User: The target is a DUF4783 domain-containing protein from the Bacteroidota/Chlorobiota group.

Target sequence: MKTIHKSIILFGLLSLLAGAQISNFSSGGRKQAKNPDPITAFKEIESGIKHADPAGFSKYLSENSYLSLPNGVTGYFSSNQSFYILKDFFKTFIPVTFSFTIPAGSKETVATGALVFESKGKRENATVYIALTYEGTTWRITQFMVN

Starting minibinder: EKDLLPMEPLRIFMKEYKGKPGKDPSRREIYRELKQKYDLSDKDTREIAKKASEFLRALRLQQAAQ

Here is the predicted structure of the unmutated complex.
């Protein structure tokens, strides 16, 4: 079964905008010092999620962040779109607790965290998966997935 | 050219494995599963398999820390 066609129906309206701004990400870095430690970015994202405040990490949103949220929003979005999508998301899926599990000294560019949120007066659990890619001079969120 | 990774297979994989009992598959086993289920290029399949393997490692660390 191909899942791409089902995603195209939901993506159809939003993908047109993302498609116009598609960019290549290279896995190869510049010939410079290696990338800075991503831990500061993850800690700022962690804080933003804890406080239901995407302004705390909006500087890390990329032009083509993939979002997948339990409210049904899924697809590639610009940084401005992602900001308002997440702001609206946190209004109805209110974080109660959140933390990433990041081993000491980790240089990993992906992290998961356990999210407890309140929706319609009930507490529910989700796993948050965040992937970062270094783009020029800063880390950028390339995947923001809540499952 | 299409540069965006089709992420739906990873999203589905994550939902399936969040509560799945038993031994986690290797990256190679994940690659095979993805190629069987989806019409993806070899490059995209490798990248999604890599991300799925990274997700499982991170998830198991999270679960062990609880």
């Amino acid at each position: 079964m191909k899942t791409i066609h089902k995603s195209i129906i939901l993506f159809g309206l939003l993908s047109l905008l993302a498609g116009a701004q598609i960019s290549n990400f290279s896995s190869g870095g510049r010939k410079q010092a290696k990338n800075p430690d991503p831990i500061t970015a993850f800690k700022e994202i962690e804080s933003g999620i804890k406080h239901a405040d995407p302004a705390g990490f909006s500087k890390y949103l990329s032009e083509n962040s993939y979002l997948s949220l339990p409210n049904g929003v899924t697809g590639y979005f610009s940084s401005n779109q992602s900001f308002y999508i997440l702001k609206d998301f946190f209004k109805t899926f209110i974080p109660v607790t959140f933390s990433f599990t990041i081993p000491a000294g980790s240089k990993e560019t992906v992290a998961t965290g356990a999210l407890v949120f309140e929706s319609k007066g009930k507490r529910e659990n989700a796993t948050v998966y965040i992937a970062l890619t270094y783009e020029g001079t800063t880390w950028r969120i390339t995947q923001f997935m809540v499952n | 050219e299409k540069d965006l990774l089709p992420m739906e297979p990873l999203r589905i994989f994550m939902k399936e494995y969040k509560g799945k009992p038993g031994k986690d598959p290797s990256r190679r086993e994940i690659y095979r599963e993805l190629k069987q289920k989806y019409d993806l290029s070899d490059k995209d399949t490798r990248e999604i398999a890599k991300k799925a393997s990274e997700f499982l490692r991170a998830l198991r660390l999270q679960q062990a820390a609880q």

Reply: All structures and binding effects here are computational predictions, not experimental measurements.

User: How does editing the binder's lysine 18 to leucine and alanine 65 to leucine fare against the starting design?

Reply: It is predicted to fare about equally, so the starting design remains the parent. In helix 1, Leu18 gives up lysine's hydrogen bond to the backbone of target Asn147 but rests against that residue and Thr127. In helix 3, Leu65 contacts target Thr101 more fully than alanine. The added packing may offset the lost bond.

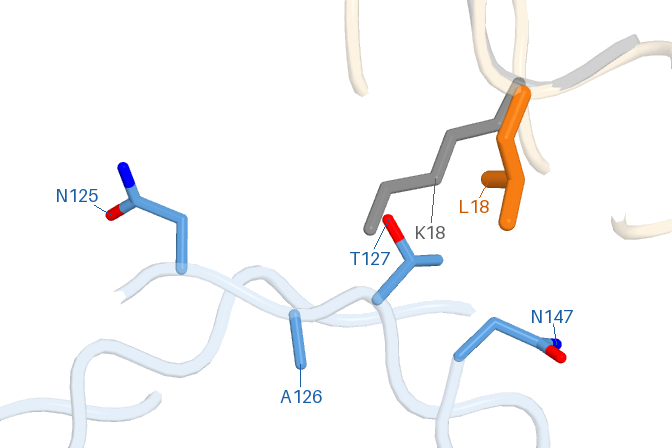
Lysine 18 to leucine near target Thr127 and Asn147, with the old side chain gray, the new one orange and target residues blue. Here and below, any dashes link polar atoms that lie close in one sampled model; the text follows the consensus of the predictions, so the two can differ.

User: Does glutamate 1 to glutamine, with glycine 19 to asparagine, bring stronger predicted binding?

Reply: Yes, stronger binding is predicted, and this becomes the parent. Both are loop positions without lasting target contact before or after, so the contacts don't explain the gain.

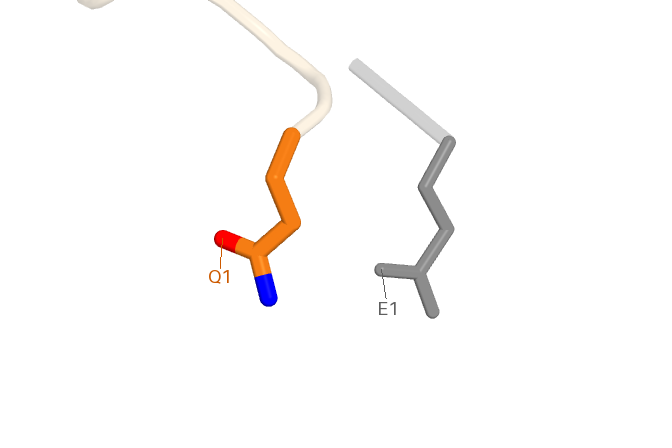
Glutamate 1 to glutamine, with the old binder laid onto the new pose and no target residue close enough to draw.

User: What's the likely effect of methionine 7 to glutamate?

Reply: Likely a large loss in predicted binding. Met7, in helix 1, lies against target Tyr66, Tyr76 and Gln143. Glutamate hydrogen-bonds to Gln143 but abandons both tyrosines. The pose shifts, and binder Leu4 and Leu5 also lose Tyr76. A charged group seems a poor substitute for a flexible, nonpolar chain against these rings.

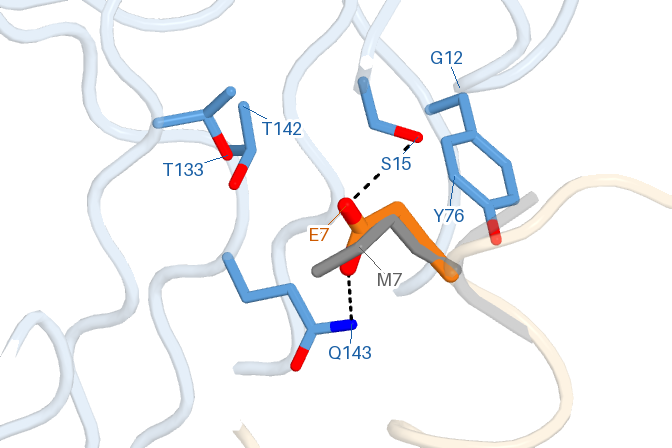
Methionine 7 to glutamate near target Tyr76 and Gln143, with the old binder laid onto the new pose.

User: Does leucine 5 to lysine, with methionine 7 to proline, leave predicted affinity intact?

Reply: No, predicted affinity drops sharply. The binder's loop loses its backbone hydrogen bond from position 5 to target Tyr76. Pro7 keeps both tyrosines but loses Gln143, and the pose shifts. Proline's rigid backbone may distort this end of helix 1, though either edit could be responsible.

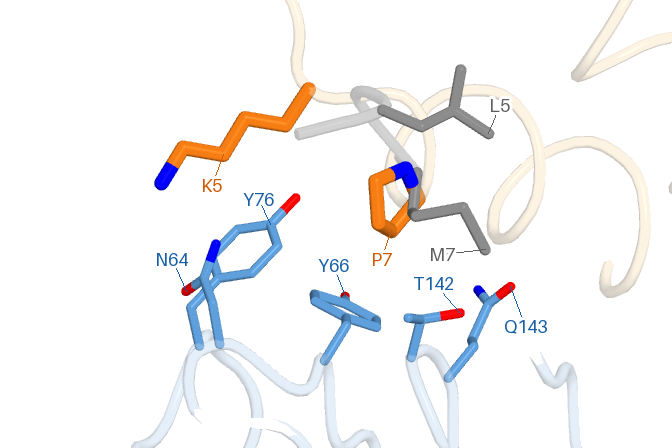
Methionine 7 to proline and leucine 5 to lysine near target Tyr66, Tyr76 and Gln143, with the old binder laid onto the new pose.

User: How does glutamate 47 to leucine compare with the parent?

Reply: It fares about equally in the predictions and isn't kept. Neither side chain at this helix 3 position holds a target contact, which may explain the tolerance.

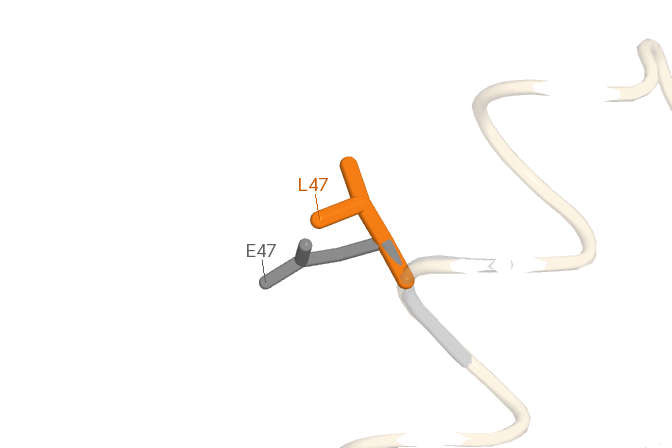
Glutamate 47 to leucine, with the old binder laid onto the new pose and no target residue within drawing range.

User: Is binding expected to strengthen with leucine 4 to lysine and glutamate 54 to lysine?

Reply: Yes, stronger binding is expected, making this the new parent. Lys4 in the loop still leans on target Tyr76, and Lys54 in helix 3 on Val110, contacts that lysine's long hydrocarbon stem can supply. Binder Leu10 also gains target Met145. Added positive charge may help, but neither edit can be credited alone.

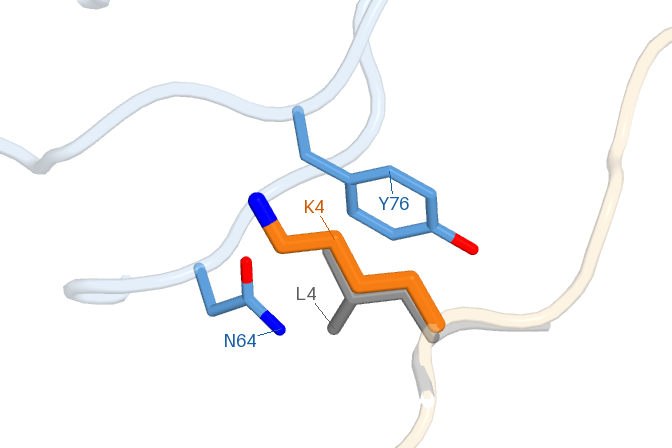
Leucine 4 to lysine beside target Asn64 and Tyr76.

User: What's the likely effect of leucine 5 to aspartate with phenylalanine 55 to tyrosine?

Reply: Likely a loss in modelled binding. Asp5 touches and hydrogen-bonds to target Tyr76, replacing the backbone bond, but binder Lys4 and Met7 lose that ring. In helix 3, Tyr55 keeps target Tyr129 but loses Thr112. Both edits add polarity, perhaps at the expense of nonpolar packing.

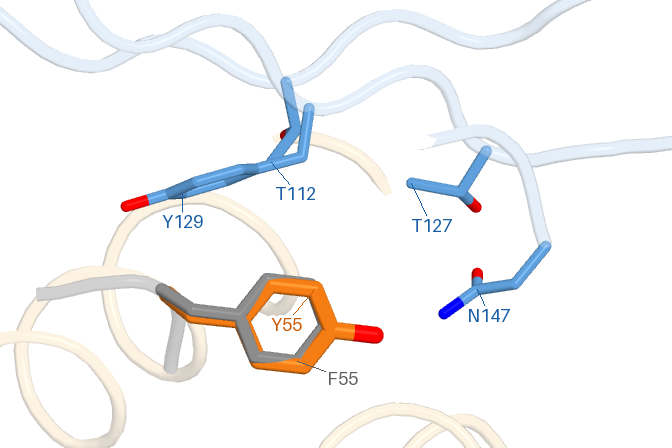
Phenylalanine 55 to tyrosine near target Thr112 and Tyr129.

User: Does computed affinity survive lysine 15 to glutamate with leucine 59 to arginine?

Reply: No, computed affinity falls steeply. Position 15, in helix 1, only grazes target Asn147 either way. Leu59, in helix 3, brushes target Thr112 and Thr127, and arginine brushes only Thr112. Binder Gln62 loses target Ala114. These small changes hardly explain so large a drop.

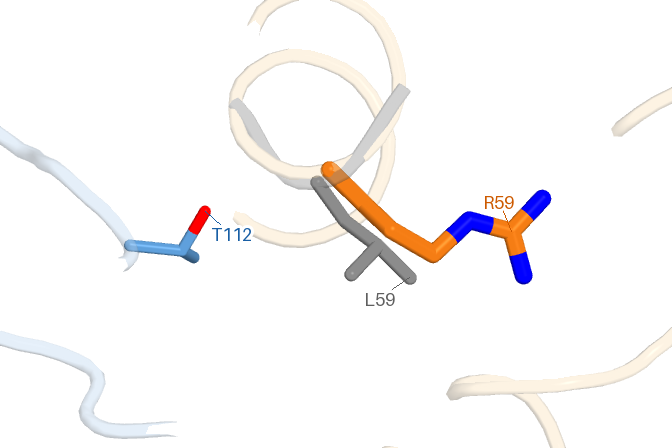
Leucine 59 to arginine near target Thr112, with the old binder laid onto the new pose.

User: How does lysine 4 to arginine, with alanine 65 to methionine, fare?

Reply: About equally, by prediction, so the parent stays. Arg4 keeps target Tyr76 and adds a hydrogen bond to Asn64, while Met65 settles against target Thr101. Extra contacts at these edges apparently add little.

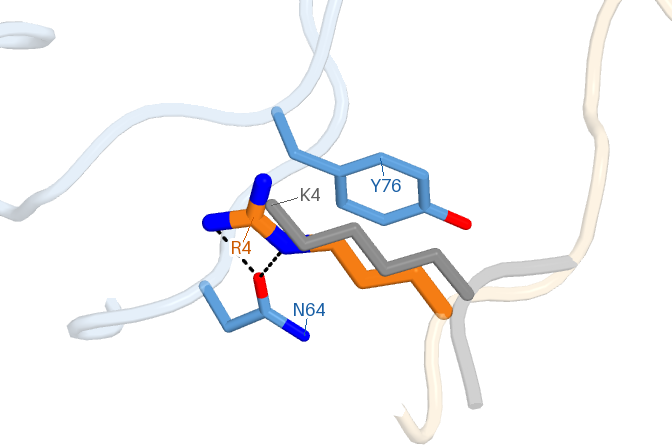
Lysine 4 to arginine beside target Asn64 and Tyr76.

User: Does arginine 32 to glutamate strengthen predicted binding?

Reply: No; predicted binding matches the parent's, and the edit is left behind. This helix 2 position has no stable target contact with either charge.

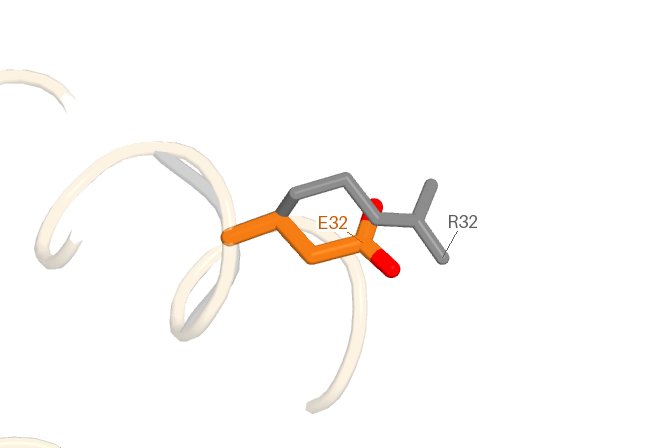
Arginine 32 to glutamate, with the old binder laid onto the new pose and no target residue near enough to show.

User: What's the likely effect of arginine 11 to lysine with leucine 59 to asparagine?

Reply: Likely a loss in predicted binding. Arg11, in helix 1, rests on target Ser68 and Met145, which lysine only skims. Asn59 loses leucine's faint contact with target Thr127, and binder Gln62 loses target Thr101. This trial alone cannot separate the edits.

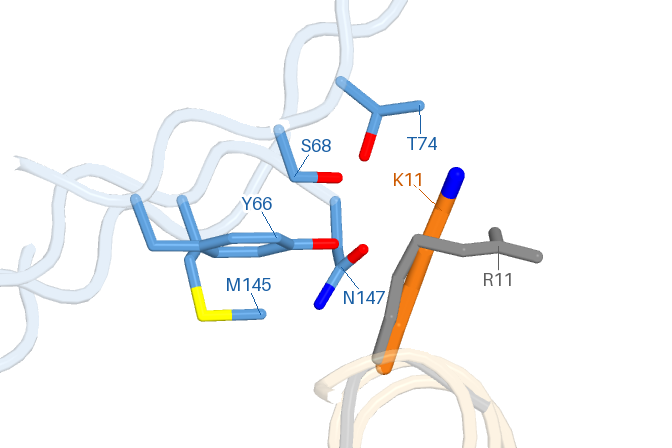
Arginine 11 to lysine near target Ser68 and Met145.

User: Does lysine 54 to tyrosine, with phenylalanine 55 to methionine, preserve expected affinity?

Reply: Yes, expected affinity is intact, though the parent stays. Tyr54 loses target Val110. Met55 keeps target Tyr129 and trades Thr112 for Met145, while binder Leu59 gains Tyr129. Binder Arg11 and Met14 lose Met145, and Gln62 loses its bond to target Gly113. The nonpolar contacts seem to redistribute, suggesting position 55 needn't be aromatic.

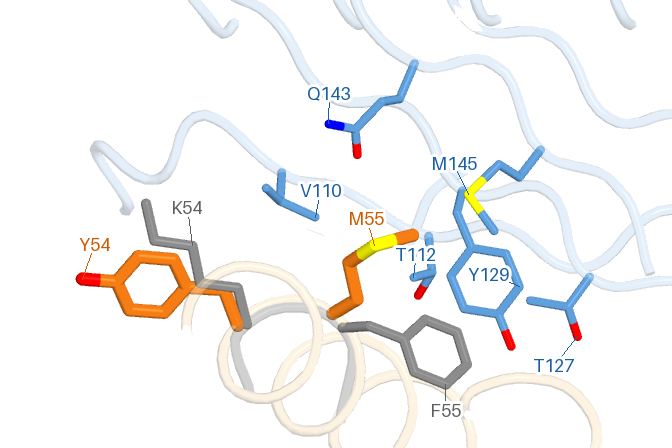
Phenylalanine 55 to methionine and lysine 54 to tyrosine near target Val110, Tyr129 and Met145.

User: How does arginine 57 to isoleucine, with glutamine 66 to arginine, compare?

Reply: It is predicted to fare worse. Arg57, in helix 3, forms a salt bridge with target Glu108, which uncharged isoleucine cannot replace. Terminal position 66 only brushes target Ala114 either way. The lost bridge is the likelier cause, though it isn't isolated.

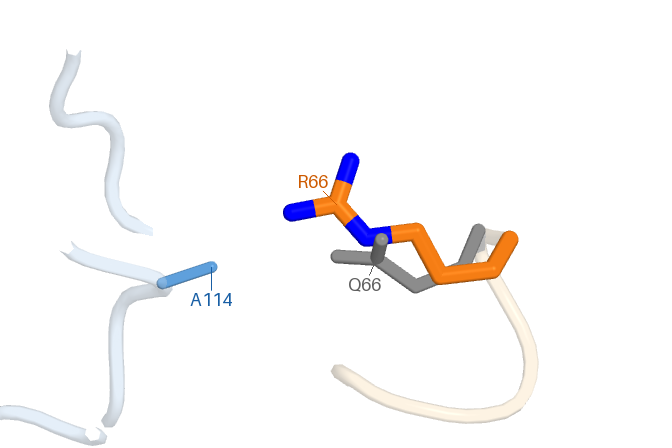
Glutamine 66 to arginine near target Ala114.

User: Does leucine 10 to lysine, with alanine 58 to leucine, bring stronger modelled binding?

Reply: No, modelled binding is far weaker, and no reliable pose emerges, so the new contacts are unknown. In the parent, Leu10 in helix 1 touches target Met145. Ala58 in helix 3 sits against target Ala111 and Thr112, hydrogen-bonding to Thr112 through its backbone. Charge at the former site or crowding at the latter could be disruptive.

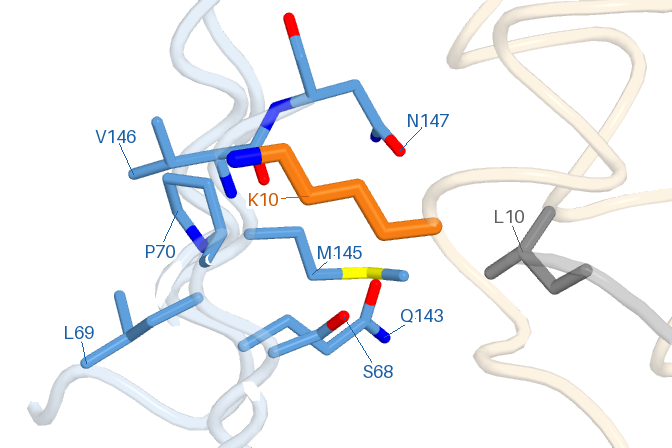
Leucine 10 to lysine near target Gln143 and Met145, with the variant laid onto the earlier design's pose.

User: What's the likely effect of arginine 11 to lysine alone?

Reply: Likely no real change in predicted binding, so the parent keeps arginine. Lysine again only skims target Ser68 and Met145, suggesting that this packing is dispensable. That points to leucine 59 to asparagine, or the combination, as the cause of the earlier loss.

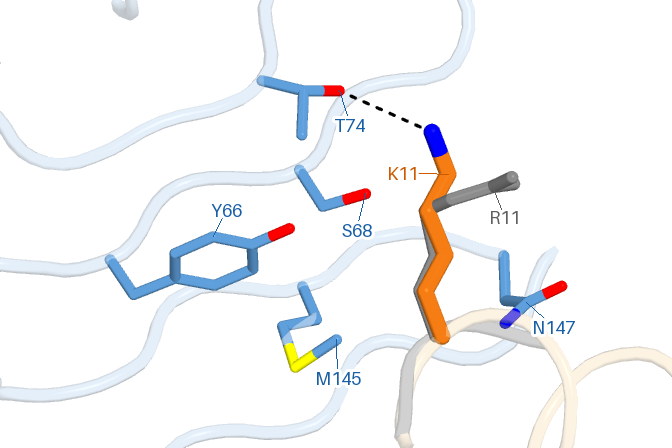
Arginine 11 to lysine near target Tyr66, Ser68 and Met145.

User: Does methionine 14 to leucine leave predicted affinity intact?

Reply: No, predicted affinity actually increases, and the edit is kept. Met14, in helix 1, touches target Tyr129, Met145 and Asn147, while leucine keeps only Tyr129. However, binder Phe55 gains target Val110 and Ile130, and binder Lys51 hydrogen-bonds to target Gln143. The shorter, branched side chain may let helix 3 seat better.

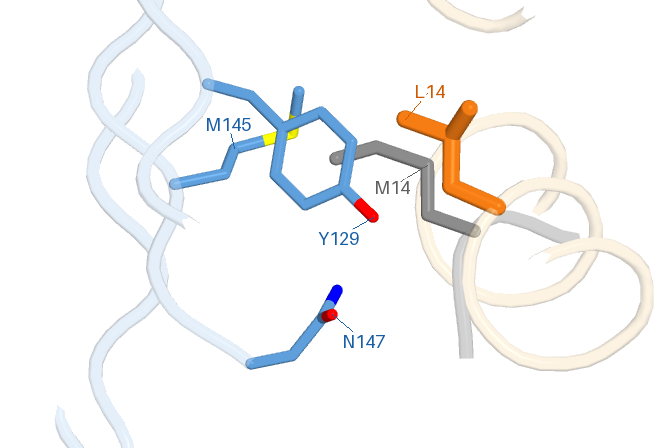
Methionine 14 to leucine near target Tyr129, Met145 and Asn147.

User: Which design is best overall, and what does this target want?

Reply: The best carries Gln1, Lys4, Leu14, Asn19 and Lys54. It is predicted to bind far better than the start, with a confidently modelled interface.

Final sequence: QKDKLPMEPLRIFLKEYKNKPGKDPSRREIYRELKQKYDLSDKDTREIAKKASKFLRALRLQQAAQ

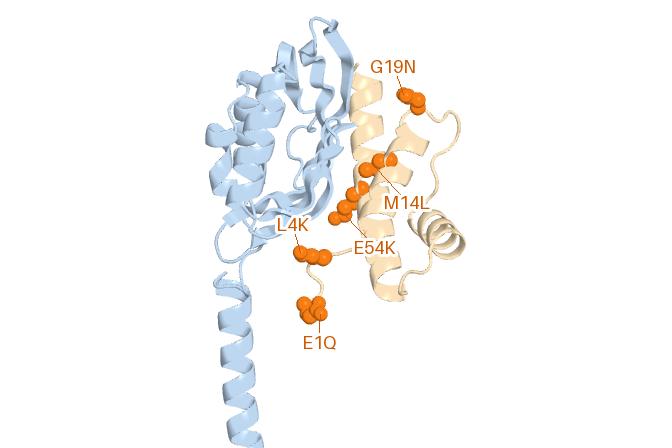
The final complex, with the target pale blue, the binder pale orange and side chains that differ from the start as orange spheres.

The predictions favor nonpolar side chains from helices 1 and 3 against the target's strands: Met7 on Tyr66 and Tyr76, Leu10 on Met145, Leu14 on Tyr129, and Phe55, or perhaps methionine, on Tyr129 and Met145. They also favor keeping Ala58 small against target Thr112 and keeping Leu59 nonpolar, though both rest on paired edits.

Around these, the favored design has long, positive side chains at 4 and 54, Arg57 paired with target Glu108, and Leu5's backbone bonded to target Tyr76. Binder Lys51 and Gln62 hydrogen-bond to target Gln143 and Thr112 respectively, but neither is tested by an edit.

The clearest thing to avoid is glutamate at 7. Paired edits also caution against proline there, charge at 5 or 10, glutamate at 15, tyrosine at 55, losing Arg57, bulk at 58 and polar residues at 59. A new hydrogen bond seems a poor trade for packing on the target's tyrosines.